Nanobody design against the SLAP domain-containing protein of Ornithinibacillus

The target is the SLAP domain-containing protein from Ornithinibacillus, possibly a single domain of it: MQQLQFESAWDKTIANDDREHIIQVFNKNMDLYHQSQGISFTSLRYAKNHKDDLLVIAIVHNTTNEPFIFKDQMVSYTVNHELIGEYSFSISVDHLPPKTSMPWTFIYPKGTYSLEVNKLGVLKLED
The starting binder is a nanobody, numbered sequentially along the chain: EVQLVESGGGLVQAGGSLRLSCVASGIDISMNLMAWYRQPPGNERDWVATILLGLIDYADSVKGRFTVSRDNAKNTLYLQMNSLEPEDTATYYCWDDFKDIWGQGTLVTVSS

Here is the predicted structure of the unmutated complex.
Amino acid sequence: MQQLQFESAWDKTIANDDREHIIQVFNKNMDLYHQSQGISFTSLRYAKNHKDDLLVIAIVHNTTNEPFIFKDQMVSYTVNHELIGEYSFSISVDHLPPKTSMPWTFIYPKGTYSLEVNKLGVLKLED
Amino acid sequence: EVQLVESGGGLVQAGGSLRLSCVASGIDISMNLMAWYRQPPGNERDWVATILLGLIDYADSVKGRFTVSRDNAKNTLYLQMNSLEPEDTATYYCWDDFKDIWGQGTLVTVSS
């Protein structure tokens, strides 16, 4: 069964109400985890920080039976089927365990994304 | 009407502590990127800290001395300021990214 884990820094800093919201989103999509085998994402929020970086907060899902090493992985962000940005990311955990989901913030530095849109987009792991 | 209202500023001796509050009304700040900025007298507004879910980041000049937090039940953002220095003297503003709104500010004066 798919499980939700919070990385330790997230676990220490996240407010209880925000944690419960993420748990609800994770549970609402439980049927989707059984239908696929791979690495996928559920977007939660986007924002821009003081440096005009685009932050995309999402739950990362490993729906496979194998651990996944999320290092130097290209992840695209699209809105309305239009590519907004593409950037290489490493998650600071050793690996994403089998059948495990984990929230994470994907930061697209200023200059690496092309359009400002007021709609939450979709993350995709690129091969 | 959407508003952010800062409070908790005042005069404090160097080495002291203050806790600033930013109370939001007309907007739910849950899941929003919120930030603290400060404007020293006669200078530009500088970024101080950002909070978004599991992401918390600080300017180098305040790292280790300031702590940002939020209480979503009270719709309030906090900035705990410890080991205050005269260089921390500024008007402090909170900011909400989702609505791109600023508070009116609260003045902090740190005397030597």
Every structure and every binding outcome on this page was computed; none was measured.

Step 1 combined S30K + T50I + I56Y. In the starting design, the first reference, Ser30 in CDR1 made only slight contact with the target's Asp18. Thr50 in CDR2 was similarly marginal against the target's His50, while Ile56, also in CDR2, packed against the target's Thr13. For binding to the target, S30K + T50I + I56Y was predicted to be harmful, so the reference did not change. The model gave no trustworthy placement for the new side chains. A lysine near Asp18 might have been expected to help through opposite charge, so the cause of the loss stays open.

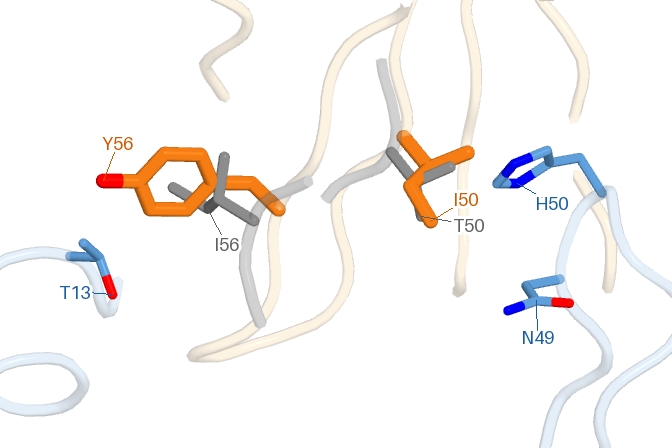
Close-up of I56Y + T50I with the target's Thr13, Asn49 and His50; the old side chains are gray, the new ones orange and the target's residues blue. Each close-up shows one of several predicted models, with close polar atoms joined by dashes; the text counts only contacts that most of the models share.

Step 2 tried S30R + L53R + L55V. Ser30 was still at the edge of Asp18. Leu53 in CDR2 packed against the target's Trp10, Asp18 and Ile57, and the binder's Leu55 made slight contact with the target's own Leu55 and Thr105. The predicted affinity of the S30R + L53R + L55V variant, set against the reference, came out far behind, and the mutations were dropped. No reliable pose was available. One plausible factor is the charge of Arg53, which sits poorly beside Trp10 and Ile57 even with Asp18 nearby.

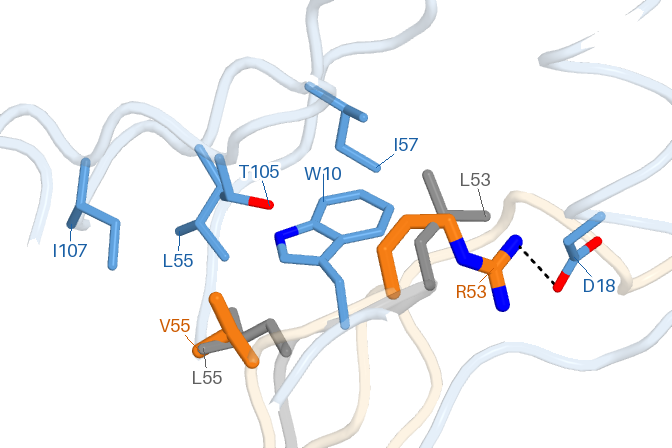
Close-up of L53R + L55V with the target's Trp10, Asp18, Leu55, Ile57, Thr105 and Ile107.

Step 3 paired S30T with D97L. Ser30 had the same marginal contact as before, and Asp97 in CDR3 packed against the target's Ala47. Variant S30T + D97L, scored against the target: a large predicted loss in affinity. The reference stayed in place. The new side chains could not be placed with confidence, but D97L removed a negative charge close to the target's Lys48, which may have contributed.

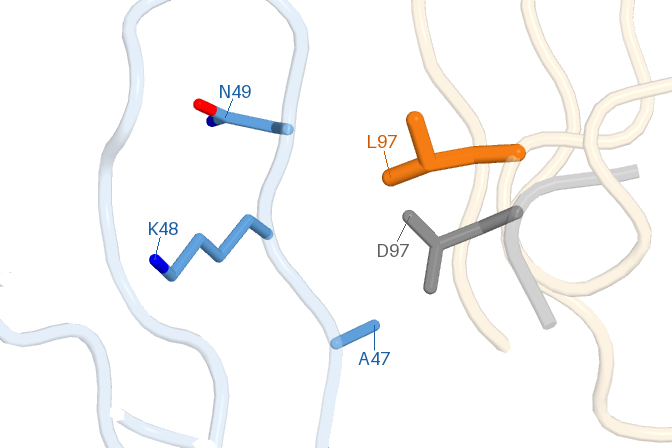
Close-up of D97L with the target's Ala47, Lys48 and Asn49.

Step 4 tested L33W + I56D. Leu33 in CDR1 packed against the target's Ala47 and Asn49, and Ile56 lay against Thr13. Predicted binding by the L33W + I56D variant trailed that of the reference by a wide margin, and neither mutation was kept. With no dependable model of the variant, the two cannot be separated: the bulk of tryptophan at 33 and the charge of aspartate at 56 are both possible causes.

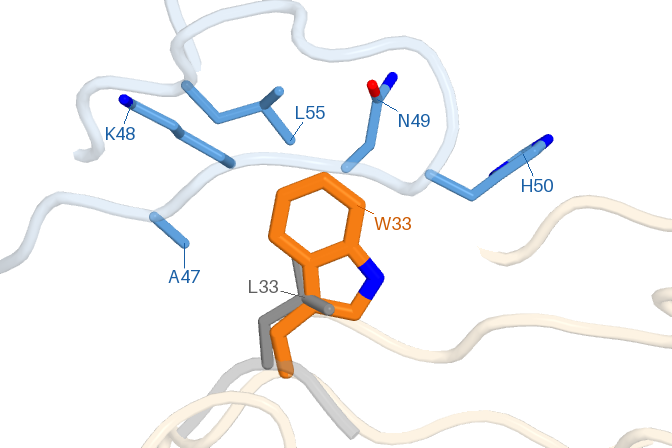
Close-up of L33W with the target's Ala47, Lys48, Asn49, His50 and Leu55.

Step 5 introduced L52R + L55M, both in CDR2. Leu52 packed against the target's Leu55 and Ile57, whereas the binder's Leu55 had only slight contact with the target's Leu55 and Thr105. Under L52R + L55M, binding to the target was predicted to be much worse, and the reference was retained. The pose was again unreliable. The likelier problem is Arg52, which would bring a positive charge to two hydrophobic target residues.

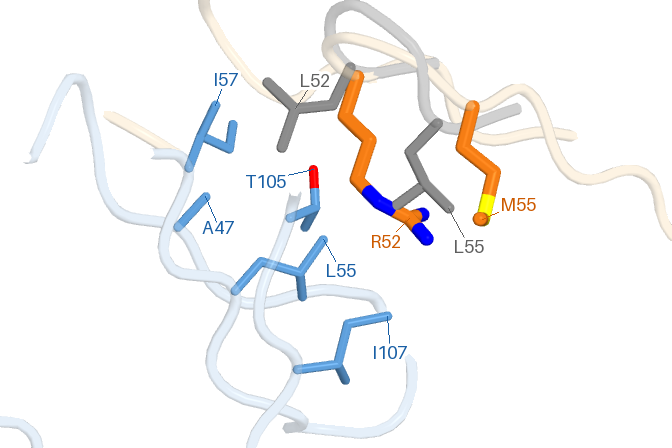
Close-up of L52R + L55M with the target's Ala47, Leu55, Ile57, Thr105 and Ile107.

Step 6 changed M31Y + W95E. Met31 in CDR1 packed against the target's Asp18 and His21, and its backbone hydrogen-bonded to the target's Arg45. Trp95 in CDR3 made slight contact with Lys48. Note on M31Y + W95E: predicted binding went down sharply, so the design reverted to the reference. The variant had no confident model. Glu95 would carry a charge opposite to that of Lys48, so the known contacts do not explain the result.

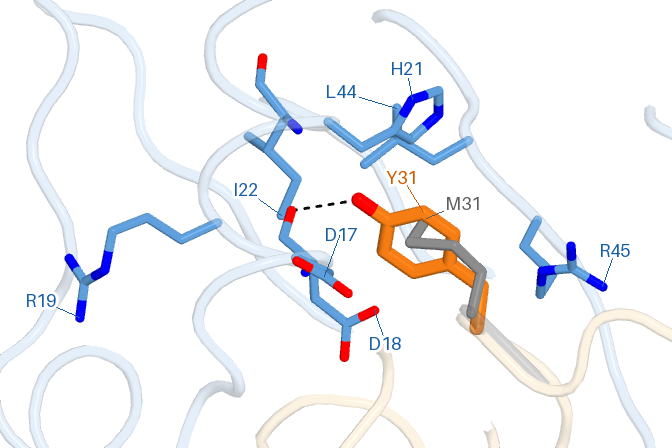
Close-up of M31Y with the target's Asp17, Asp18, Arg19, His21, Ile22, Leu44 and Arg45.

Step 7 joined N32D + G54I. Asn32 in CDR1 hydrogen-bonded to the target's Arg45, and Gly54 in CDR2 only grazed Trp10 and Thr13. For binding to the target, N32D + G54I was predicted to be beneficial, and both mutations were carried forward in a new reference. Asp32 formed a salt bridge with Arg45, and Ile54 packed against the target's Ala9, Trp10, Thr13 and Ile14. Elsewhere, Met31 gained contact with Leu44, the binder's Leu55 with Thr105 and Phe98 with Tyr46, while Ile56 lost Thr13. Opposite charge at 32 and new hydrophobic surface at 54 both fit the gain, but their shares are unknown.

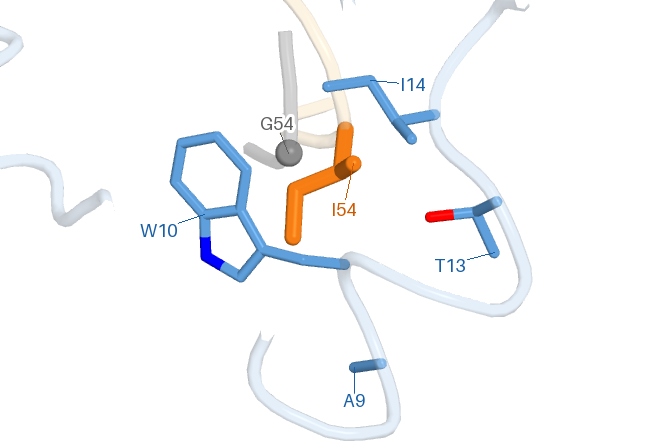
Close-up of G54I with the target's Ala9, Trp10, Thr13 and Ile14.

Step 8 combined D57Q + D97L + F98Y. Asp57 in CDR2 was marginal against His50. In CDR3, Asp97 packed against Ala47 and its side chain hydrogen-bonded to the backbone of Lys48, while Phe98 packed against Arg45 and Tyr46. The predicted affinity of the D57Q + D97L + F98Y variant, set against the reference, came out far behind, and nothing was carried forward. The new contacts could not be modelled reliably. Leucine at 97 cannot make the side-chain hydrogen bond to Lys48, which probably accounts for part of the loss.

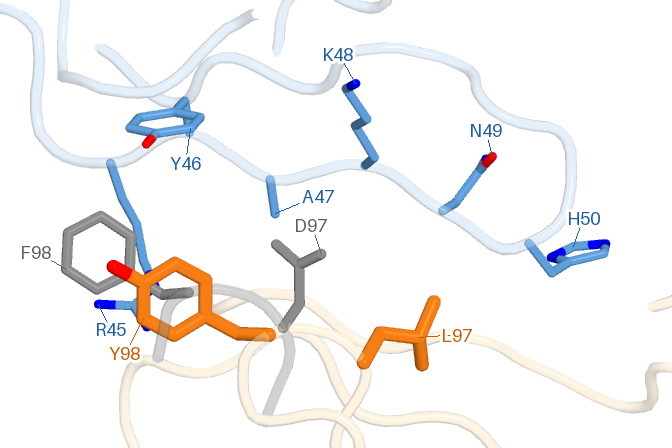
Close-up of D97L + F98Y with the target's Arg45, Tyr46, Ala47, Lys48, Asn49 and His50.

Step 9 made L52F + D97E. Leu52 still packed against the target's Leu55 and Ile57, and Asp97 held Ala47 and the backbone of Lys48. Variant L52F + D97E, scored against the target: a predicted gain in affinity. It became the reference. Phe52 kept both earlier contacts and added Arg45, Tyr46 and Ala47, while Glu97 preserved the contacts of Asp97. Met31 exchanged Leu44 for Arg45. The broader aromatic surface at 52 is a likely contributor, though D97E was not tested apart from it.

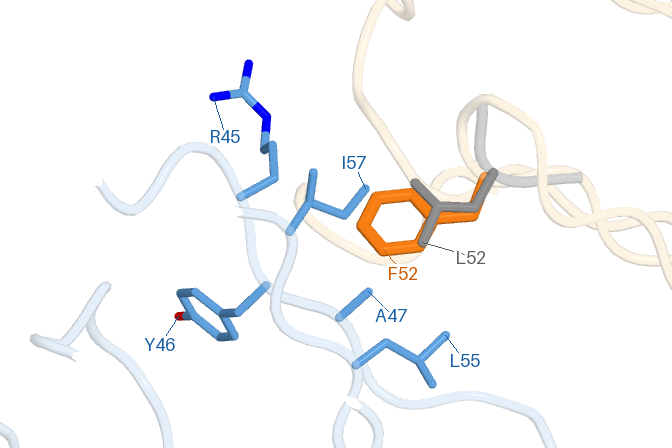
Close-up of L52F with the target's Arg45, Tyr46, Ala47, Leu55 and Ile57.

Step 10 tried L53I + F98E. Leu53 packed against Trp10, Asp18 and Ile57, and Phe98 against Tyr46. Predicted binding by the L53I + F98E variant resembled that of the reference, which therefore stayed as it was. Ile53 kept Trp10 and Ile57 but took up Ile14 in place of Asp18, and Glu98 had no steady target contact. Isoleucine is about as hydrophobic as leucine, which fits the small effect, and the contact of Phe98 may have been worth little.

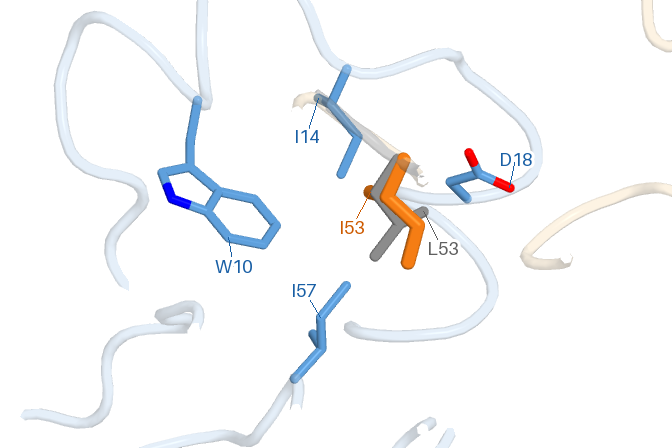
Close-up of L53I with the target's Trp10, Ile14, Asp18 and Ile57.

Step 11 tested L53I again, now with E97F. Leu53 had the contacts just described, and Glu97 packed against Ala47 and hydrogen-bonded through its side chain to the backbone of Lys48. Under L53I + E97F, binding to the target was predicted to be worse, and the reference was kept. Ile53 again met Trp10, Ile14 and Ile57. Phe97 packed against Tyr46, Ala47 and Lys48, and the backbone of Met31 gained a hydrogen bond to Asp18, but Leu33 lost Asn49. Phe97 cannot replace the hydrogen bond of Glu97, a probable cost that its wider packing did not repay.

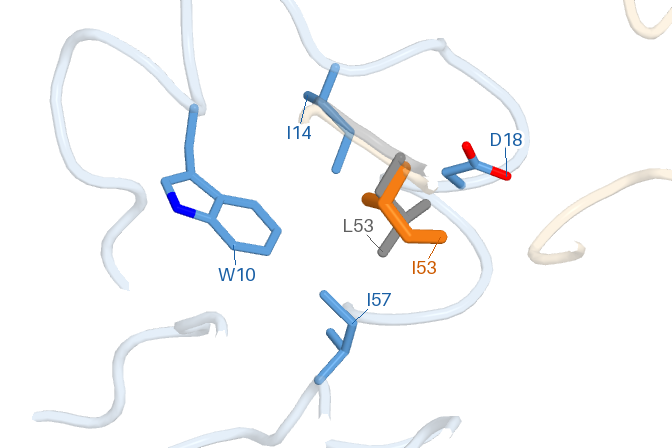
Close-up of L53I with the target's Trp10, Ile14, Asp18 and Ile57.

Step 12 brought together D28T + L55Y + F98E. Asp28 in CDR1 had no steady target contact, the binder's Leu55 made slight contact with the target's Leu55, and Phe98 packed against Tyr46. Note on D28T + L55Y + F98E: predicted binding went up, and all three mutations entered the reference. Tyr55 hydrogen-bonded to the target's Asn49 and packed against Leu55 and Ile107. Neither Thr28 nor Glu98 had a steady contact. Tyrosine offers both an aromatic face and a polar group, so L55Y is the most visible candidate for the gain, though it was not isolated.

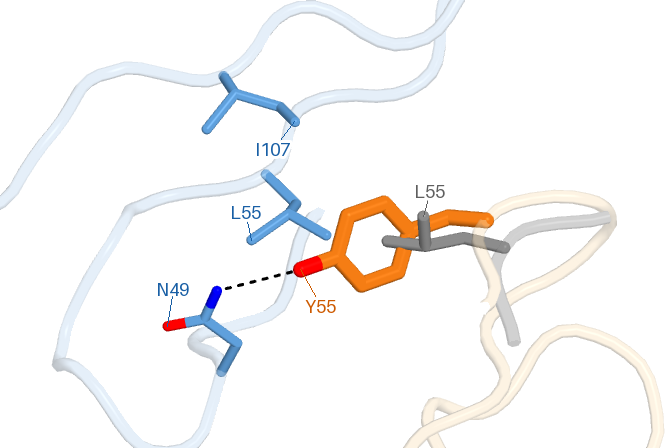
Close-up of L55Y with the target's Asn49, Leu55 and Ile107.

Step 13 changed L33I + F52H. Leu33 packed against Ala47 and Asn49, and Phe52 against Arg45, Tyr46, Ala47, Leu55 and Ile57. For binding to the target, L33I + F52H was predicted to be very harmful, and the reference stood. The pose was not dependable. Histidine is more polar than phenylalanine and probably suits this largely hydrophobic contact less well; the part played by L33I is unclear.

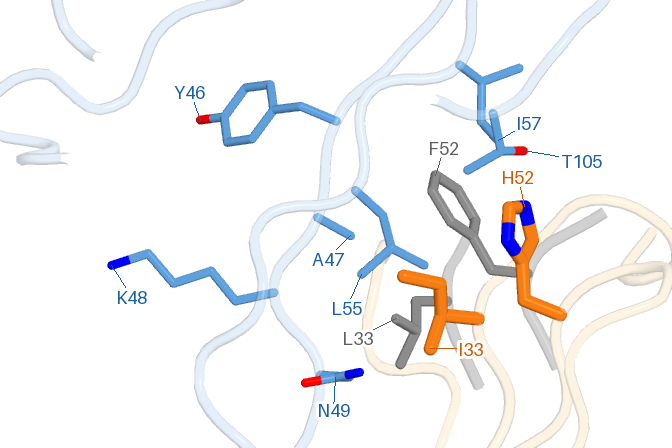
Close-up of F52H + L33I with the target's Tyr46, Ala47, Lys48, Asn49, Leu55, Ile57 and Thr105.

Step 14 combined S30I + F52L + I54T. Ser30 lightly touched Asp18 and Arg45, Phe52 had its five contacts, and Ile54 packed against Trp10, Thr13 and Ile14. The predicted affinity of the S30I + F52L + I54T variant, set against the reference, came out far behind, so the mutations were discarded. The whole pose shifted. Leu52 kept only Arg45 and Ile57, Thr54 kept only Ile14, and Ile30 remained marginal at Asp18. Glu98 gained a salt bridge with Arg45, but Glu97 lost both Ala47 and Lys48. The reduced hydrophobic contact at 52 and 54 is a reasonable explanation.

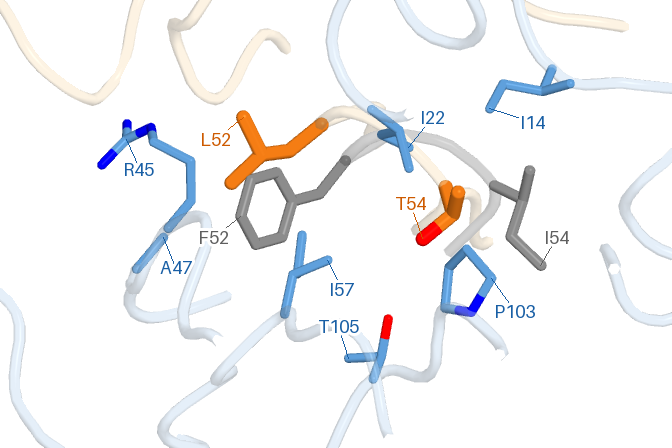
Close-up of F52L + I54T with the target's Ile14, Ile22, Arg45, Ala47, Ile57, Pro103 and Thr105.

Step 15 made D57A + K99A. Asp57 was marginal against His50, and Lys99 in CDR3 had no steady target contact. Variant D57A + K99A, scored against the target: a predicted gain in affinity. Both alanines were carried forward. Neither touched the target steadily. Around them, Leu53 exchanged Trp10 for Arg45, Ile54 gained Ile57 and Pro103 but lost Thr13, and Met31 lost Asp18. These mixed changes do not clearly explain the improvement.

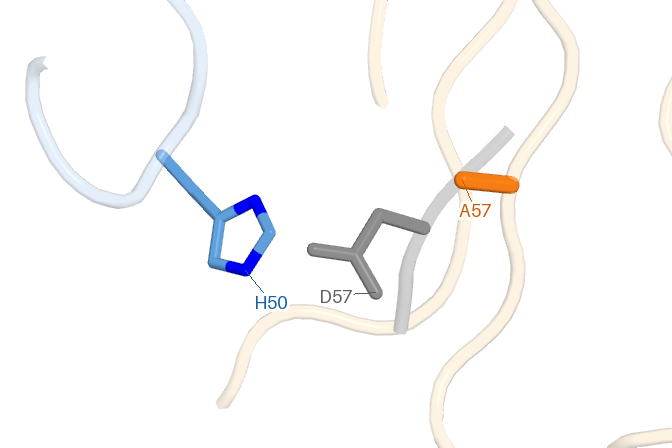
Close-up of D57A with the target's His50.

Step 16 tested I54T + I56R. Ile54 now packed against Trp10, Ile57, Pro103 and Trp104, and Ile56 against Thr13. Predicted binding by the I54T + I56R variant trailed that of the reference, which was kept. Thr54 packed against Trp10, Thr13 and Ile14, and Arg56 only skimmed Thr13. Leu53 exchanged Arg45 for Trp10, and Asn72 in the framework gained a hydrogen bond to Asp17. Tyr55 lost Thr105, and framework Arg70 lost its salt bridge with Asp18. Threonine's smaller hydrophobic surface probably contributed.

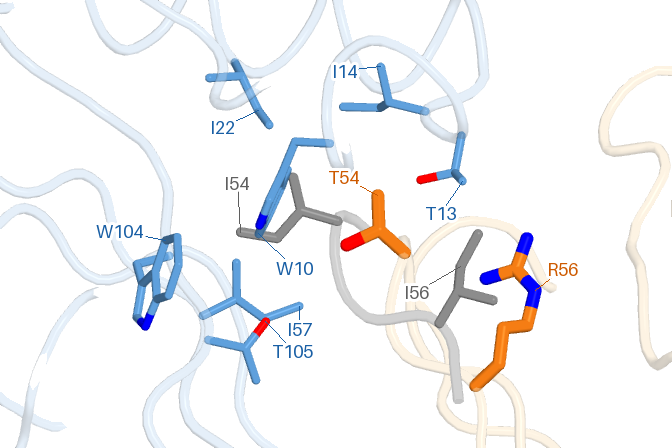
Close-up of I54T + I56R with the target's Trp10, Thr13, Ile14, Ile22, Ile57, Trp104 and Thr105.

Step 17 tried I54H + Y55N. Ile54 had the same four contacts, and Tyr55 packed against the target's Leu55 and Thr105. Under I54H + Y55N, binding to the target was predicted to be much worse, and the reference was unchanged. His54 packed against only Ala9 and Trp10. Asn55 hydrogen-bonded to Thr105 and packed against it, but lost Leu55. Met31 gained Asp18, and Leu53 exchanged Arg45 for Trp10. Both mutations put a more polar side chain where hydrophobic contact had been, which probably outweighed the new hydrogen bond.

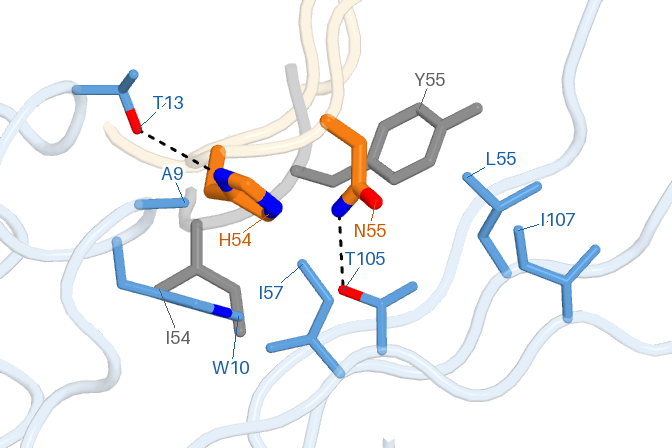
Close-up of I54H + Y55N with the target's Ala9, Trp10, Thr13, Leu55, Ile57, Thr105 and Ile107.

The best design overall was the one from step 15, predicted to bind far better than the start. It carries D28T, N32D, L52F, G54I, L55Y, D57A, D97E, F98E and K99A: EVQLVESGGGLVQAGGSLRLSCVASGITISMDLMAWYRQPPGNERDWVATIFLIYIAYADSVKGRFTVSRDNAKNTLYLQMNSLEPEDTATYYCWDEEADIWGQGTLVTVSS

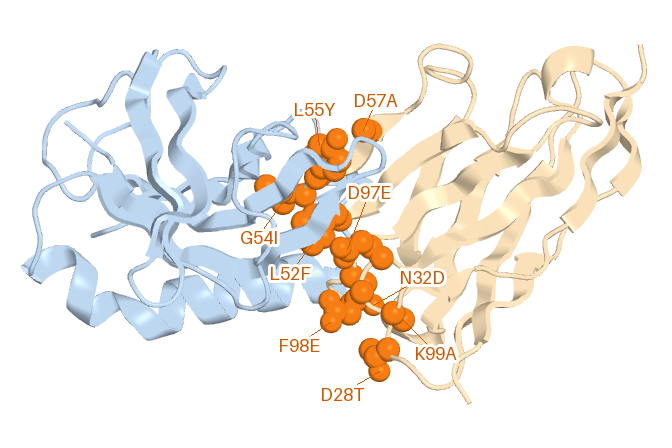
The whole final complex, with the target in pale blue, the binder in pale orange and the side chains that differ from the start as orange spheres.

What the predictions favor is a mostly hydrophobic CDR2 flanked by a few polar contacts. Position 52 wants a large aromatic: phenylalanine spans Arg45 to Ile57 on the target, while every variant with arginine, histidine or a return to leucine fell far behind. Position 54 favors isoleucine against Trp10, Ile57, Pro103 and Trp104; threonine and histidine appeared only in losing combinations. Position 55 seems to suit tyrosine, which can pack and hydrogen-bond. Position 53 tolerates leucine or isoleucine, but arginine there is a risk. Ile56 is best left alone, since tyrosine, aspartate and arginine all came with losses.

In CDR3, position 97 wants an acid long enough to pack on Ala47 and hydrogen-bond to the backbone of Lys48. Aspartate and glutamate both did so, while leucine and phenylalanine accompanied losses. In CDR1, Leu33 and Met31 are safer kept, though their replacements were never tested alone. Asp32 can pair with Arg45, but that salt bridge is not among the main contacts of the final model. In the framework, Arg70 and Asn72 engage Asp18 and are worth preserving. Positions 28, 57, 98 and 99 can change without a steady contact of their own, and the benefit seen with D57A + K99A remains unexplained.